# Engineering an antibody Fv against a BON domain-containing protein

The target was a BON domain-containing protein from Thermomonosporaceae, possibly a single domain of it: MTDVPGYLAAHIQERLAAVAHELGIRVDVHGDVVYLRGEVVTEERRRAVEDAARGAAEGHRIRNEVSVVSAREPEGEETLS

The starting design was an antibody Fv: VH: QVQLQQSGAELVRPGTSVKISCKASGYDFADYLMGWVKQRPGHGLEWIGDILPVKGITNYNEKFKGKATLTADTSSSTAYMQLSSLTSEDSAVYFCATELKRKLYWGQGTTLTVSS VL: DIQMTQSSSSFSVSLGDRTTITCKASEDVKKDLAWFQQKPGNAPRLLISGASTLQTGVPSRFSGSGSGKDYTLSITSLQTEDVATYYCQQLYSNIFTFGGGTKLEIK

The predicted pose of the binder on its target:
Amino acid sequence: MTDVPGYLAAHIQERLAAVAHELGIRVDVHGDVVYLRGEVVTEERRRAVEDAARGAAEGHRIRNEVSVVSAREPEGEETLS
Amino acid sequence: QVQLQQSGAELVRPGTSVKISCKASGYDFADYLMGWVKQRPGHGLEWIGDILPVKGITNYNEKFKGKATLTADTSSSTAYMQLSSLTSEDSAVYFCATELKRKLYWGQGTTLTVSS
Amino acid sequence: DIQMTQSSSSFSVSLGDRTTITCKASEDVKKDLAWFQQKPGNAPRLLISGASTLQTGVPSRFSGSGSGKDYTLSITSLQTEDVATYYCQQLYSNIFTFGGGTKLEIK
């Protein structure tokens, strides 16, 4: 069964990859709202994801729930990136 | 037609809690945001926060974190707002509102009076 | 949060006159802005969505304009039923903030 939320989510996913260069962002559509979830490494990238999604949202609101996961400092912190 | 019916006026003592309900009809309640608005005389309108009923995802205005708790029951198409640790500053009219196609639909308002 | 400022809290206006109500956002809200009319004892009534889109059943004497941070609501021929408080609201961010309201009164 094809529905508008599934089509829109896939369309937005393609734009996130093509324009914002982010492949790991999950896109869910509920009512008139597009939810973006996942992680990026900077606030600039988080905003780029939102802007790219707005370009394909077809009148939906964007709720940007993407987290910024900063690069870790060398001493005393875990090696997560 | 979209209709939002709120519970009746409340008169409560300071330090207690209250739960206001908003029963929805005429649209897919589970899949659309339900928001809440506070209005005090002289203070205009303040957006408290909203909830996506199907997922229970909430979004709060920082000003109301710790004061308001939003929940929803999809089986009854009813959203709830609990206000805790009530003070006279919480005396207001509270509205629920839902957005469909960039248009807000409002409940009739619930007057809360917190009296010492 | 995006702050919305309505610089005038009230206007006294003669019947039949044109008036404008302004609203300034602290950030670009990309025309995701609504205007509401509210009379005492009632819920707000939506007049304008998307900065300029007039809602069904709203008289054509109401219009909205603006972009970026600066928006206006215009009433070109004030009628007695237009006495109310008018609010702007941005719906661009996750917290849909309102202006402080502007009350229209008849002189």

The Fv faced the target's strands, including His30, Tyr35, Arg61 and Arg63, along with the Gly31–Asp32 loop and a helix bearing Arg54. Residues are numbered sequentially along each chain, without antibody-specific conventions. All complexes were modeled, and all binding outcomes were predicted from those models rather than measured. The starting design served as the first lead.

## Step 1. Heavy-chain L52P

Heavy-chain Leu52, in CDR-H2, rested against target His30 and Tyr35. After L52P, the predicted affinity was far lower, and the mutation was discarded. No reliable complex could be modeled. Proline probably could not cover the aromatic rings as leucine did, and may also have distorted the loop.

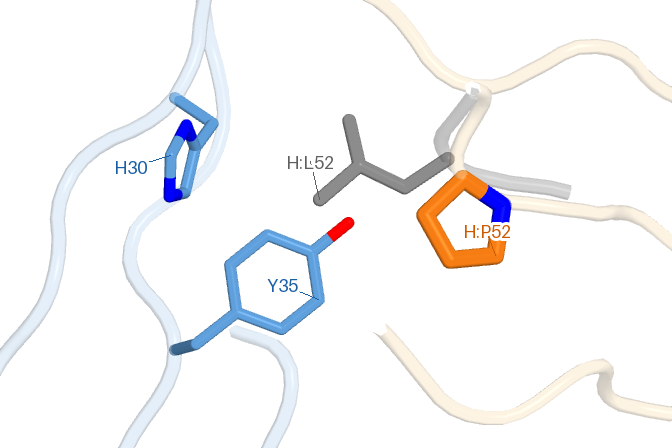
Heavy-chain L52P is overlaid on the earlier pose beside target His30 and Tyr35, with the old side chain gray, the new one orange and target residues blue. Only one of the repeated predictions is pictured each time, with dashes for its possible hydrogen bonds; the text goes by what most predictions agree on, which may be fewer bonds.

## Step 2. Heavy-chain K55D

Heavy-chain Lys55, also in CDR-H2, only grazed target His30. The thing to know about K55D is that it strengthened the predicted interaction, making this variant the current lead. Asp55 formed a salt bridge with target Arg37. Reversing the charge probably suited a surface rich in arginine.

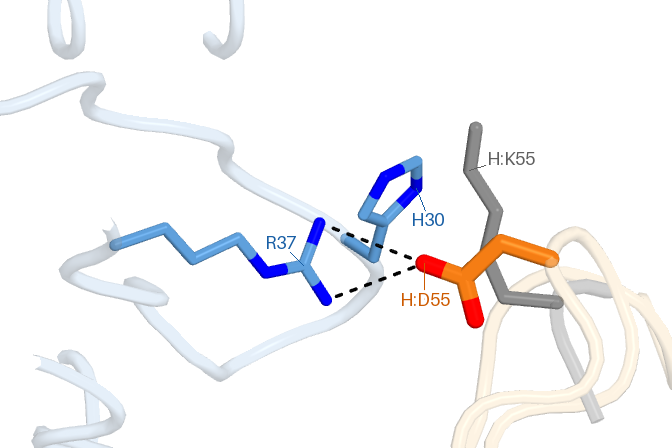
Heavy-chain K55D is shown with target His30 and Arg37.

## Step 3. Heavy-chain V54A and D55K, light-chain L91A

Heavy-chain Val54 lay against target His30, and Asp55 paired with target Arg37. Light-chain Leu91, in CDR-L3, touched target Arg61 and hydrogen-bonded to it through its backbone. As a result of the three mutations, predicted affinity decreased, and the current lead was kept.

Ala54 lost steady contact, Lys55 leaned on His30 without the salt bridge, and Ala91 kept only the backbone bond. Light-chain Asp32 also lost its salt bridge to Arg61. Undoing step 2 plausibly contributed, but the effects could not be separated.

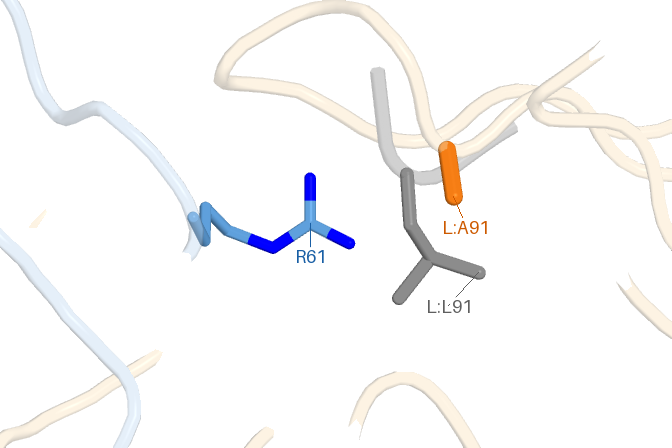
Light-chain L91A is shown with target Arg61.

## Step 4. Heavy-chain Y32R and I57M, light-chain D32Y

Heavy-chain Tyr32, in CDR-H1, lay on target Gly31, while Ile57 brushed target Arg37 and Glu65. Light-chain Asp32, in CDR-L1, formed a salt bridge with target Arg61. Together, these mutations made predicted binding much weaker, and none was retained. The model gave no dependable placement. Removing an acidic partner of Arg61 while adding positive charge was a possible cause, though no mutation was isolated.

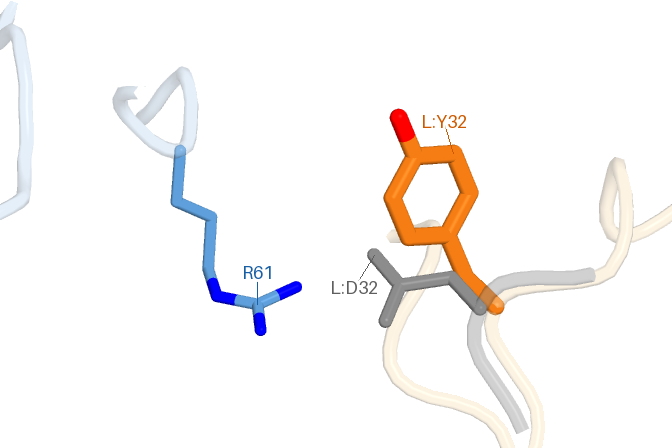
Light-chain D32Y is overlaid on the earlier pose beside target Arg61.

## Step 5. Heavy-chain Y32L and R102G, light-chain N94S

Heavy-chain Tyr32 covered target Gly31. Heavy-chain Arg102, in CDR-H3, hydrogen-bonded to the target Gly59 backbone and lay against target Arg61 despite their like charges. Light-chain Asn94, in CDR-L3, bonded to target Arg63 and the Asn64 backbone. Against the current lead, this combination was predicted to be far weaker, and it was dropped.

Leu32 scarcely reached Gly31 and Gly102 made no lasting contact, whereas Ser94 still bonded to Arg63 and Asn64. The heavy-chain losses therefore seemed the likelier cause.

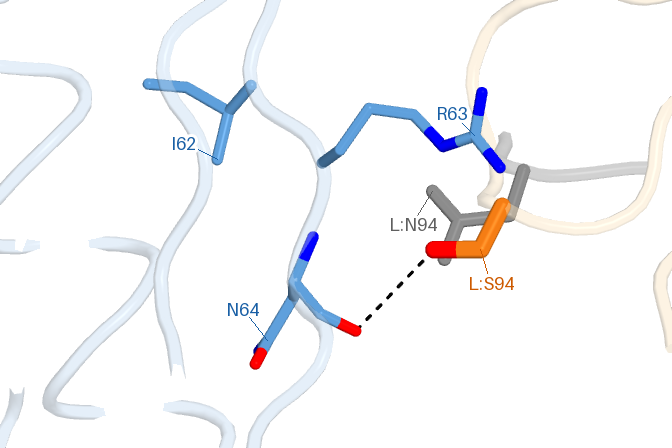
Light-chain N94S is shown with target Ile62, Arg63 and Asn64.

## Step 6. Heavy-chain D55Y and R102M, light-chain L91Y

Heavy-chain Asp55 paired with target Arg37, heavy-chain Arg102 contacted target Gly59 and Arg61, and light-chain Leu91 also met Arg61. After these mutations, the predicted affinity was much lower, so the current lead stood. No trustworthy complex emerged. Lost polar contacts or crowding by the new tyrosines could each have been responsible.

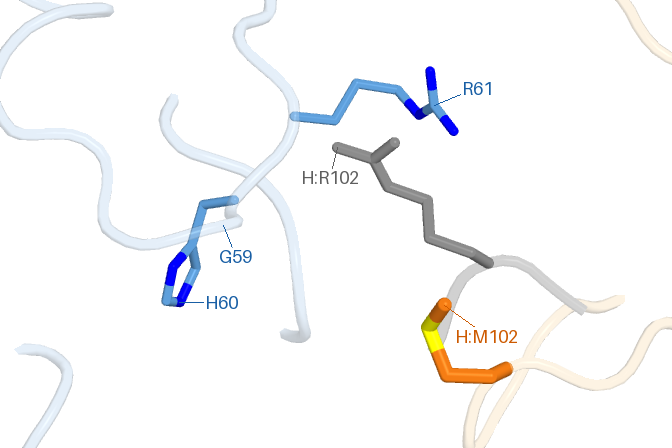
Heavy-chain R102M is overlaid on the earlier pose beside target Gly59, His60 and Arg61.

## Step 7. Heavy-chain N59R

Heavy-chain Asn59, in CDR-H2, made only glancing contact with target Arg63. N59R weakened the predicted interaction and was set aside. The new arginine sat close to Arg63, suggesting charge repulsion. Contacts also shifted elsewhere, with light-chain Asn94 no longer resting on Arg63.

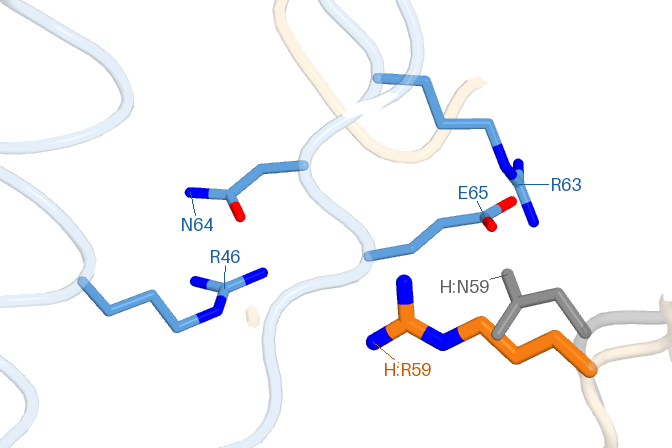
Heavy-chain N59R is shown with target Arg46, Arg63, Asn64 and Glu65.

## Step 8. Heavy-chain L52N

Heavy-chain Leu52 covered target His30 and Tyr35. As a result of L52N, predicted affinity fell sharply, and leucine was kept. Asn52 hardly reached either ring, and heavy-chain Asp31 lost its hydrogen bonds to target His30 and Gly31. Together with step 1, this suggested that the patch needed a nonpolar side chain with leucine's reach.

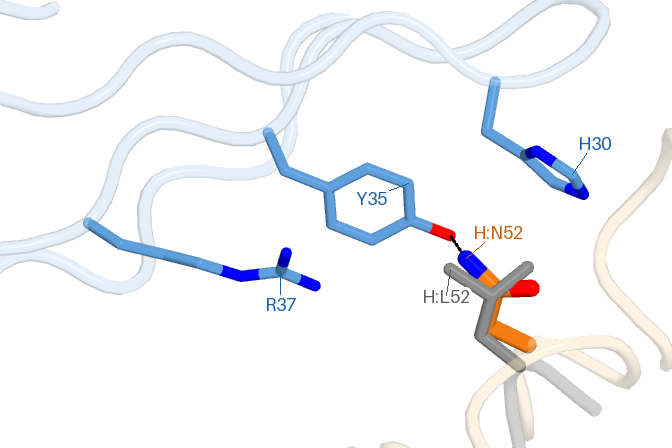
Heavy-chain L52N is shown with target His30, Tyr35 and Arg37.

## Step 9. Heavy-chain D31R

Heavy-chain Asp31, in CDR-H1, hydrogen-bonded to target His30 and the Gly31 backbone. D31R made predicted binding essentially no different and was not adopted. Arg31 settled against target Gly31 and Asp32, bonding backbone to backbone with the latter. Heavy-chain Leu33 and Leu52 gained contact with target Val33, while the salt bridge from heavy-chain Asp55 to target Arg37 disappeared. Gains and losses apparently balanced.

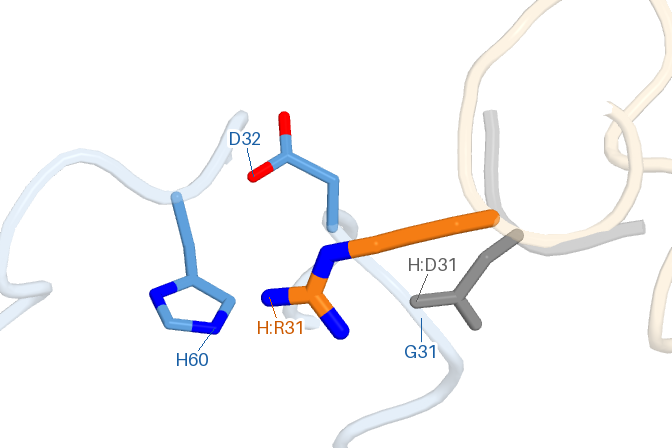
Heavy-chain D31R is shown with target Gly31, Asp32 and His60.

## Step 10. Heavy-chain E99D

Heavy-chain Glu99, in CDR-H3, formed a salt bridge with target Arg61. Compared with the current lead, E99D was predicted to bind more strongly, and it was carried forward alongside K55D.

Asp99 preserved the salt bridge with a shorter side chain. Meanwhile, heavy-chain Asp31 and Tyr32 gained contact with target Asp32, and Asp31 left target His30. The less flexible aspartate may have allowed better seating, although the contacts did not clearly explain the gain.

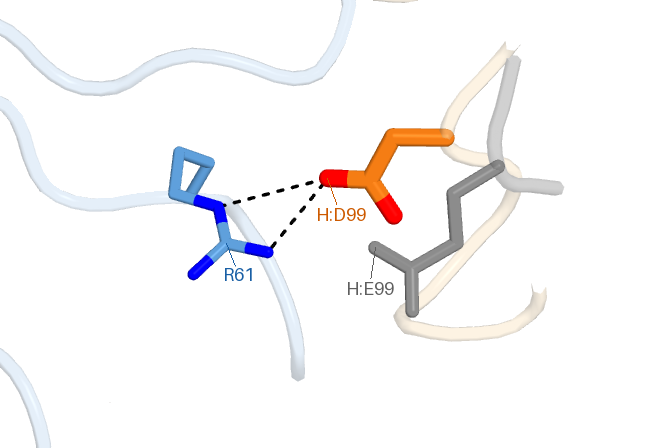
Heavy-chain E99D is shown with target Arg61.

## Step 11. Heavy-chain K103L

Heavy-chain Lys103, in CDR-H3, had no persistent contact with the target. After K103L, the predicted affinity was about the same, and lysine stayed. Leu103 did not engage the target either. Some contacts shifted elsewhere, but this side chain appeared to contribute little.

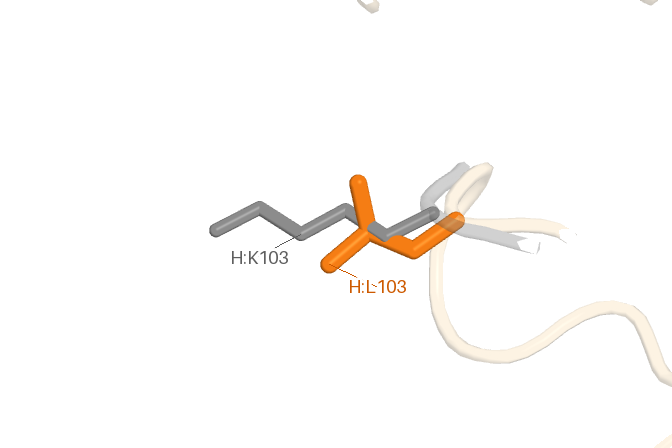
Heavy-chain K103L is shown with no target residue close enough to draw.

## Step 12. Heavy-chain D28N, light-chain K30S and L91G

Neither heavy-chain Asp28, in CDR-H1, nor light-chain Lys30, in CDR-L1, touched the target consistently. Light-chain Leu91 bonded through its backbone to target Arg61. This set of mutations strengthened the predicted interaction, and all three entered the current lead.

Asn28 remained out of contact, Ser30 brushed target Arg47 and Asp51, and the Gly91 backbone bonded to both target Arg54 and Arg61. Light-chain Glu27 gained a salt bridge with Arg47. Less bulk and less positive charge may have let the light chain approach the helix, but no single mutation could be credited.

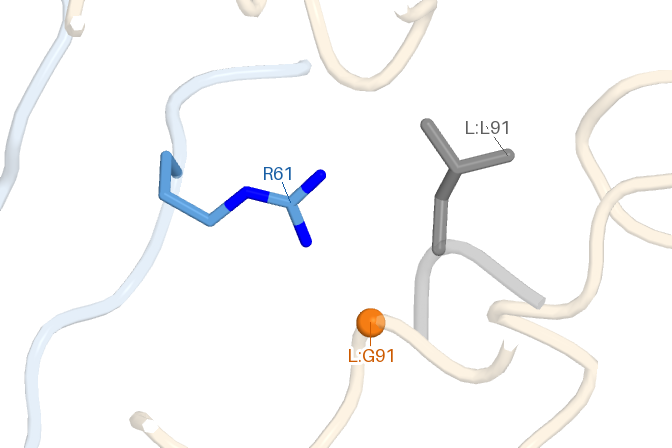
Light-chain L91G is shown with target Arg61.

## Step 13. Heavy-chain Y32V

Heavy-chain Tyr32 now rested on target Asp32. As a result of Y32V, predicted affinity decreased greatly, and the mutation was rejected. Val32 made no steady contact, heavy-chain Val54 and Asp55 stopped resting on target His30, and Asp55 lost a hydrogen bond to target Tyr35. The aromatic ring probably helped seat both heavy-chain loops, consistent with the combinations that replaced it in steps 4 and 5.

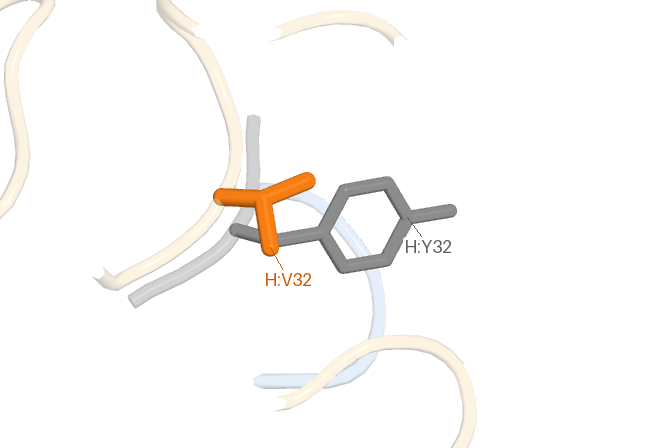
Heavy-chain Y32V is shown with no target residue close enough to draw.

## Step 14. Heavy-chain R102K

Heavy-chain Arg102 bonded to the target His60 backbone and lay against target Arg61, with target Arg54 nearby. R102K made predicted binding weaker, so arginine remained. Lys102 had no stable contact, and heavy-chain Lys101 lost its backbone bond to target Asp32. Since lysine kept the charge, the flat, hydrogen-bonding guanidinium group was probably what mattered. Glycine and methionine, tried earlier in combinations, also lacked it.

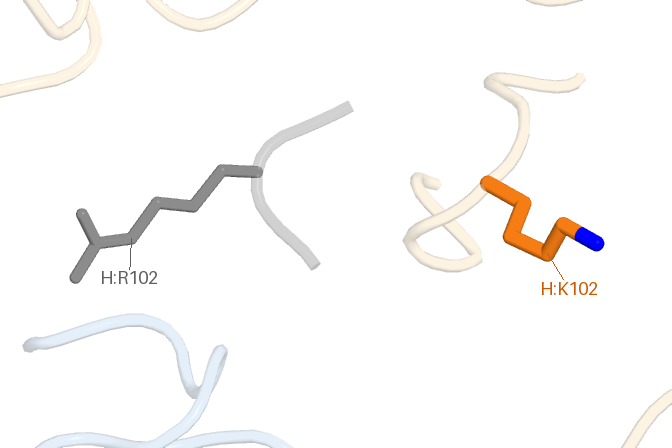
Heavy-chain R102K is shown with no target residue close enough to draw.

## Step 15. Light-chain G91S

The backbone of light-chain Gly91 bonded to target Arg54 and Arg61. Relative to the current lead, G91S was far weaker in the prediction and was not kept. Ser91 only skimmed Arg61, and the Fv shifted on the target. In this arrangement, even a small side chain may have obstructed the arginines or disfavored a backbone conformation open to glycine. Leucine and alanine had kept the Arg61 bond in earlier designs, so the restriction probably depended on the surrounding fit.

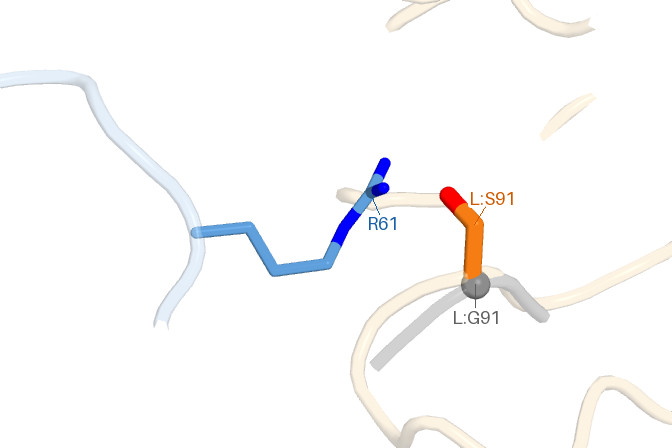
Light-chain G91S is shown with target Arg61.

## Step 16. Heavy-chain D50Q

Heavy-chain Asp50, in CDR-H2, formed a salt bridge with target Arg63. After D50Q, the predicted affinity was far lower, and aspartate was retained. The variant could not be placed reliably. Neutral, longer glutamine probably left Arg63 without a well-positioned countercharge.

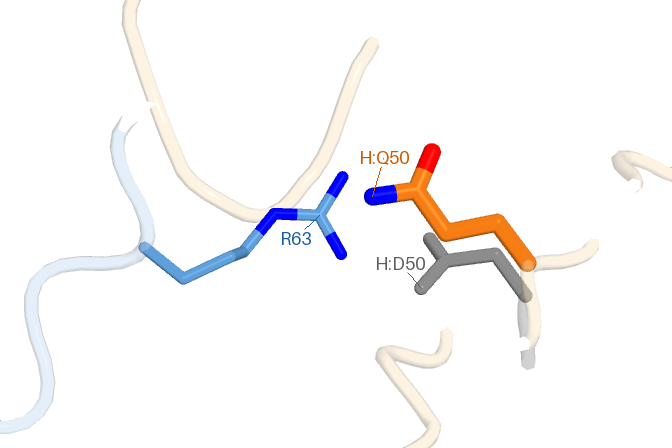
Heavy-chain D50Q is overlaid on the earlier pose beside target Arg63.

## The final design

The best design came from step 12 and carried heavy-chain D28N, K55D and E99D with light-chain K30S and L91G. It was predicted to bind far better than the starting Fv, and its interface was modeled with confidence.

Its sequence was: VH: QVQLQQSGAELVRPGTSVKISCKASGYNFADYLMGWVKQRPGHGLEWIGDILPVDGITNYNEKFKGKATLTADTSSSTAYMQLSSLTSEDSAVYFCATDLKRKLYWGQGTTLTVSS VL: DIQMTQSSSSFSVSLGDRTTITCKASEDVSKDLAWFQQKPGNAPRLLISGASTLQTGVPSRFSGSGSGKDYTLSITSLQTEDVATYYCQQGYSNIFTFGGGTKLEIK

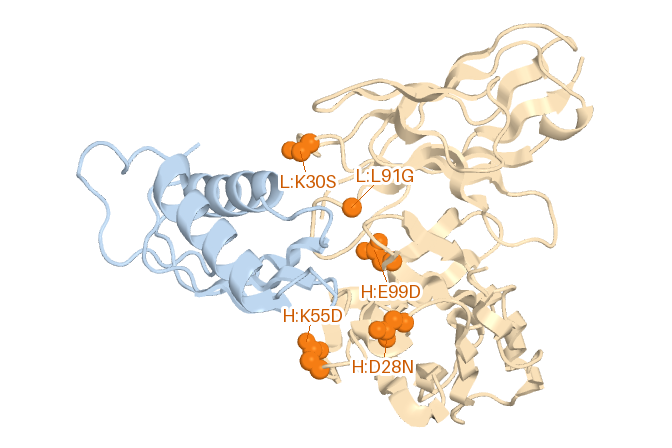
The final complex shows the target in pale blue and the Fv in pale orange, with side chains that differ from the start as orange spheres.

## What the target wanted from a binder

The predictions favored acidic partners for the target's arginines. Heavy-chain Asp50 paired with Arg63, heavy-chain Asp99 with Arg61, light-chain Asp32 with Arg54 and Arg61, and light-chain Glu27 with Arg47. Aspartate was also preferred to lysine at heavy-chain position 55, where it ultimately bonded to target His30 and Tyr35 instead of Arg37.

Shape mattered as well. The models favored nonpolar heavy-chain Leu52 over target His30, Val33 and Tyr35, aromatic heavy-chain Tyr32 against target Asp32, and the guanidinium of heavy-chain Arg102 beside target His60 and Arg61. Light-chain Gly91 offered its bare backbone to Arg54 and Arg61, while neighboring Tyr92 lay along the target helix.

The predictions argued against neutralizing heavy-chain Asp50, adding positive charge beside target Arg63, shortening heavy-chain Leu52 or Tyr32, and replacing heavy-chain Arg102 or light-chain Gly91. Heavy-chain positions 31 and 103 tolerated the substitutions tried.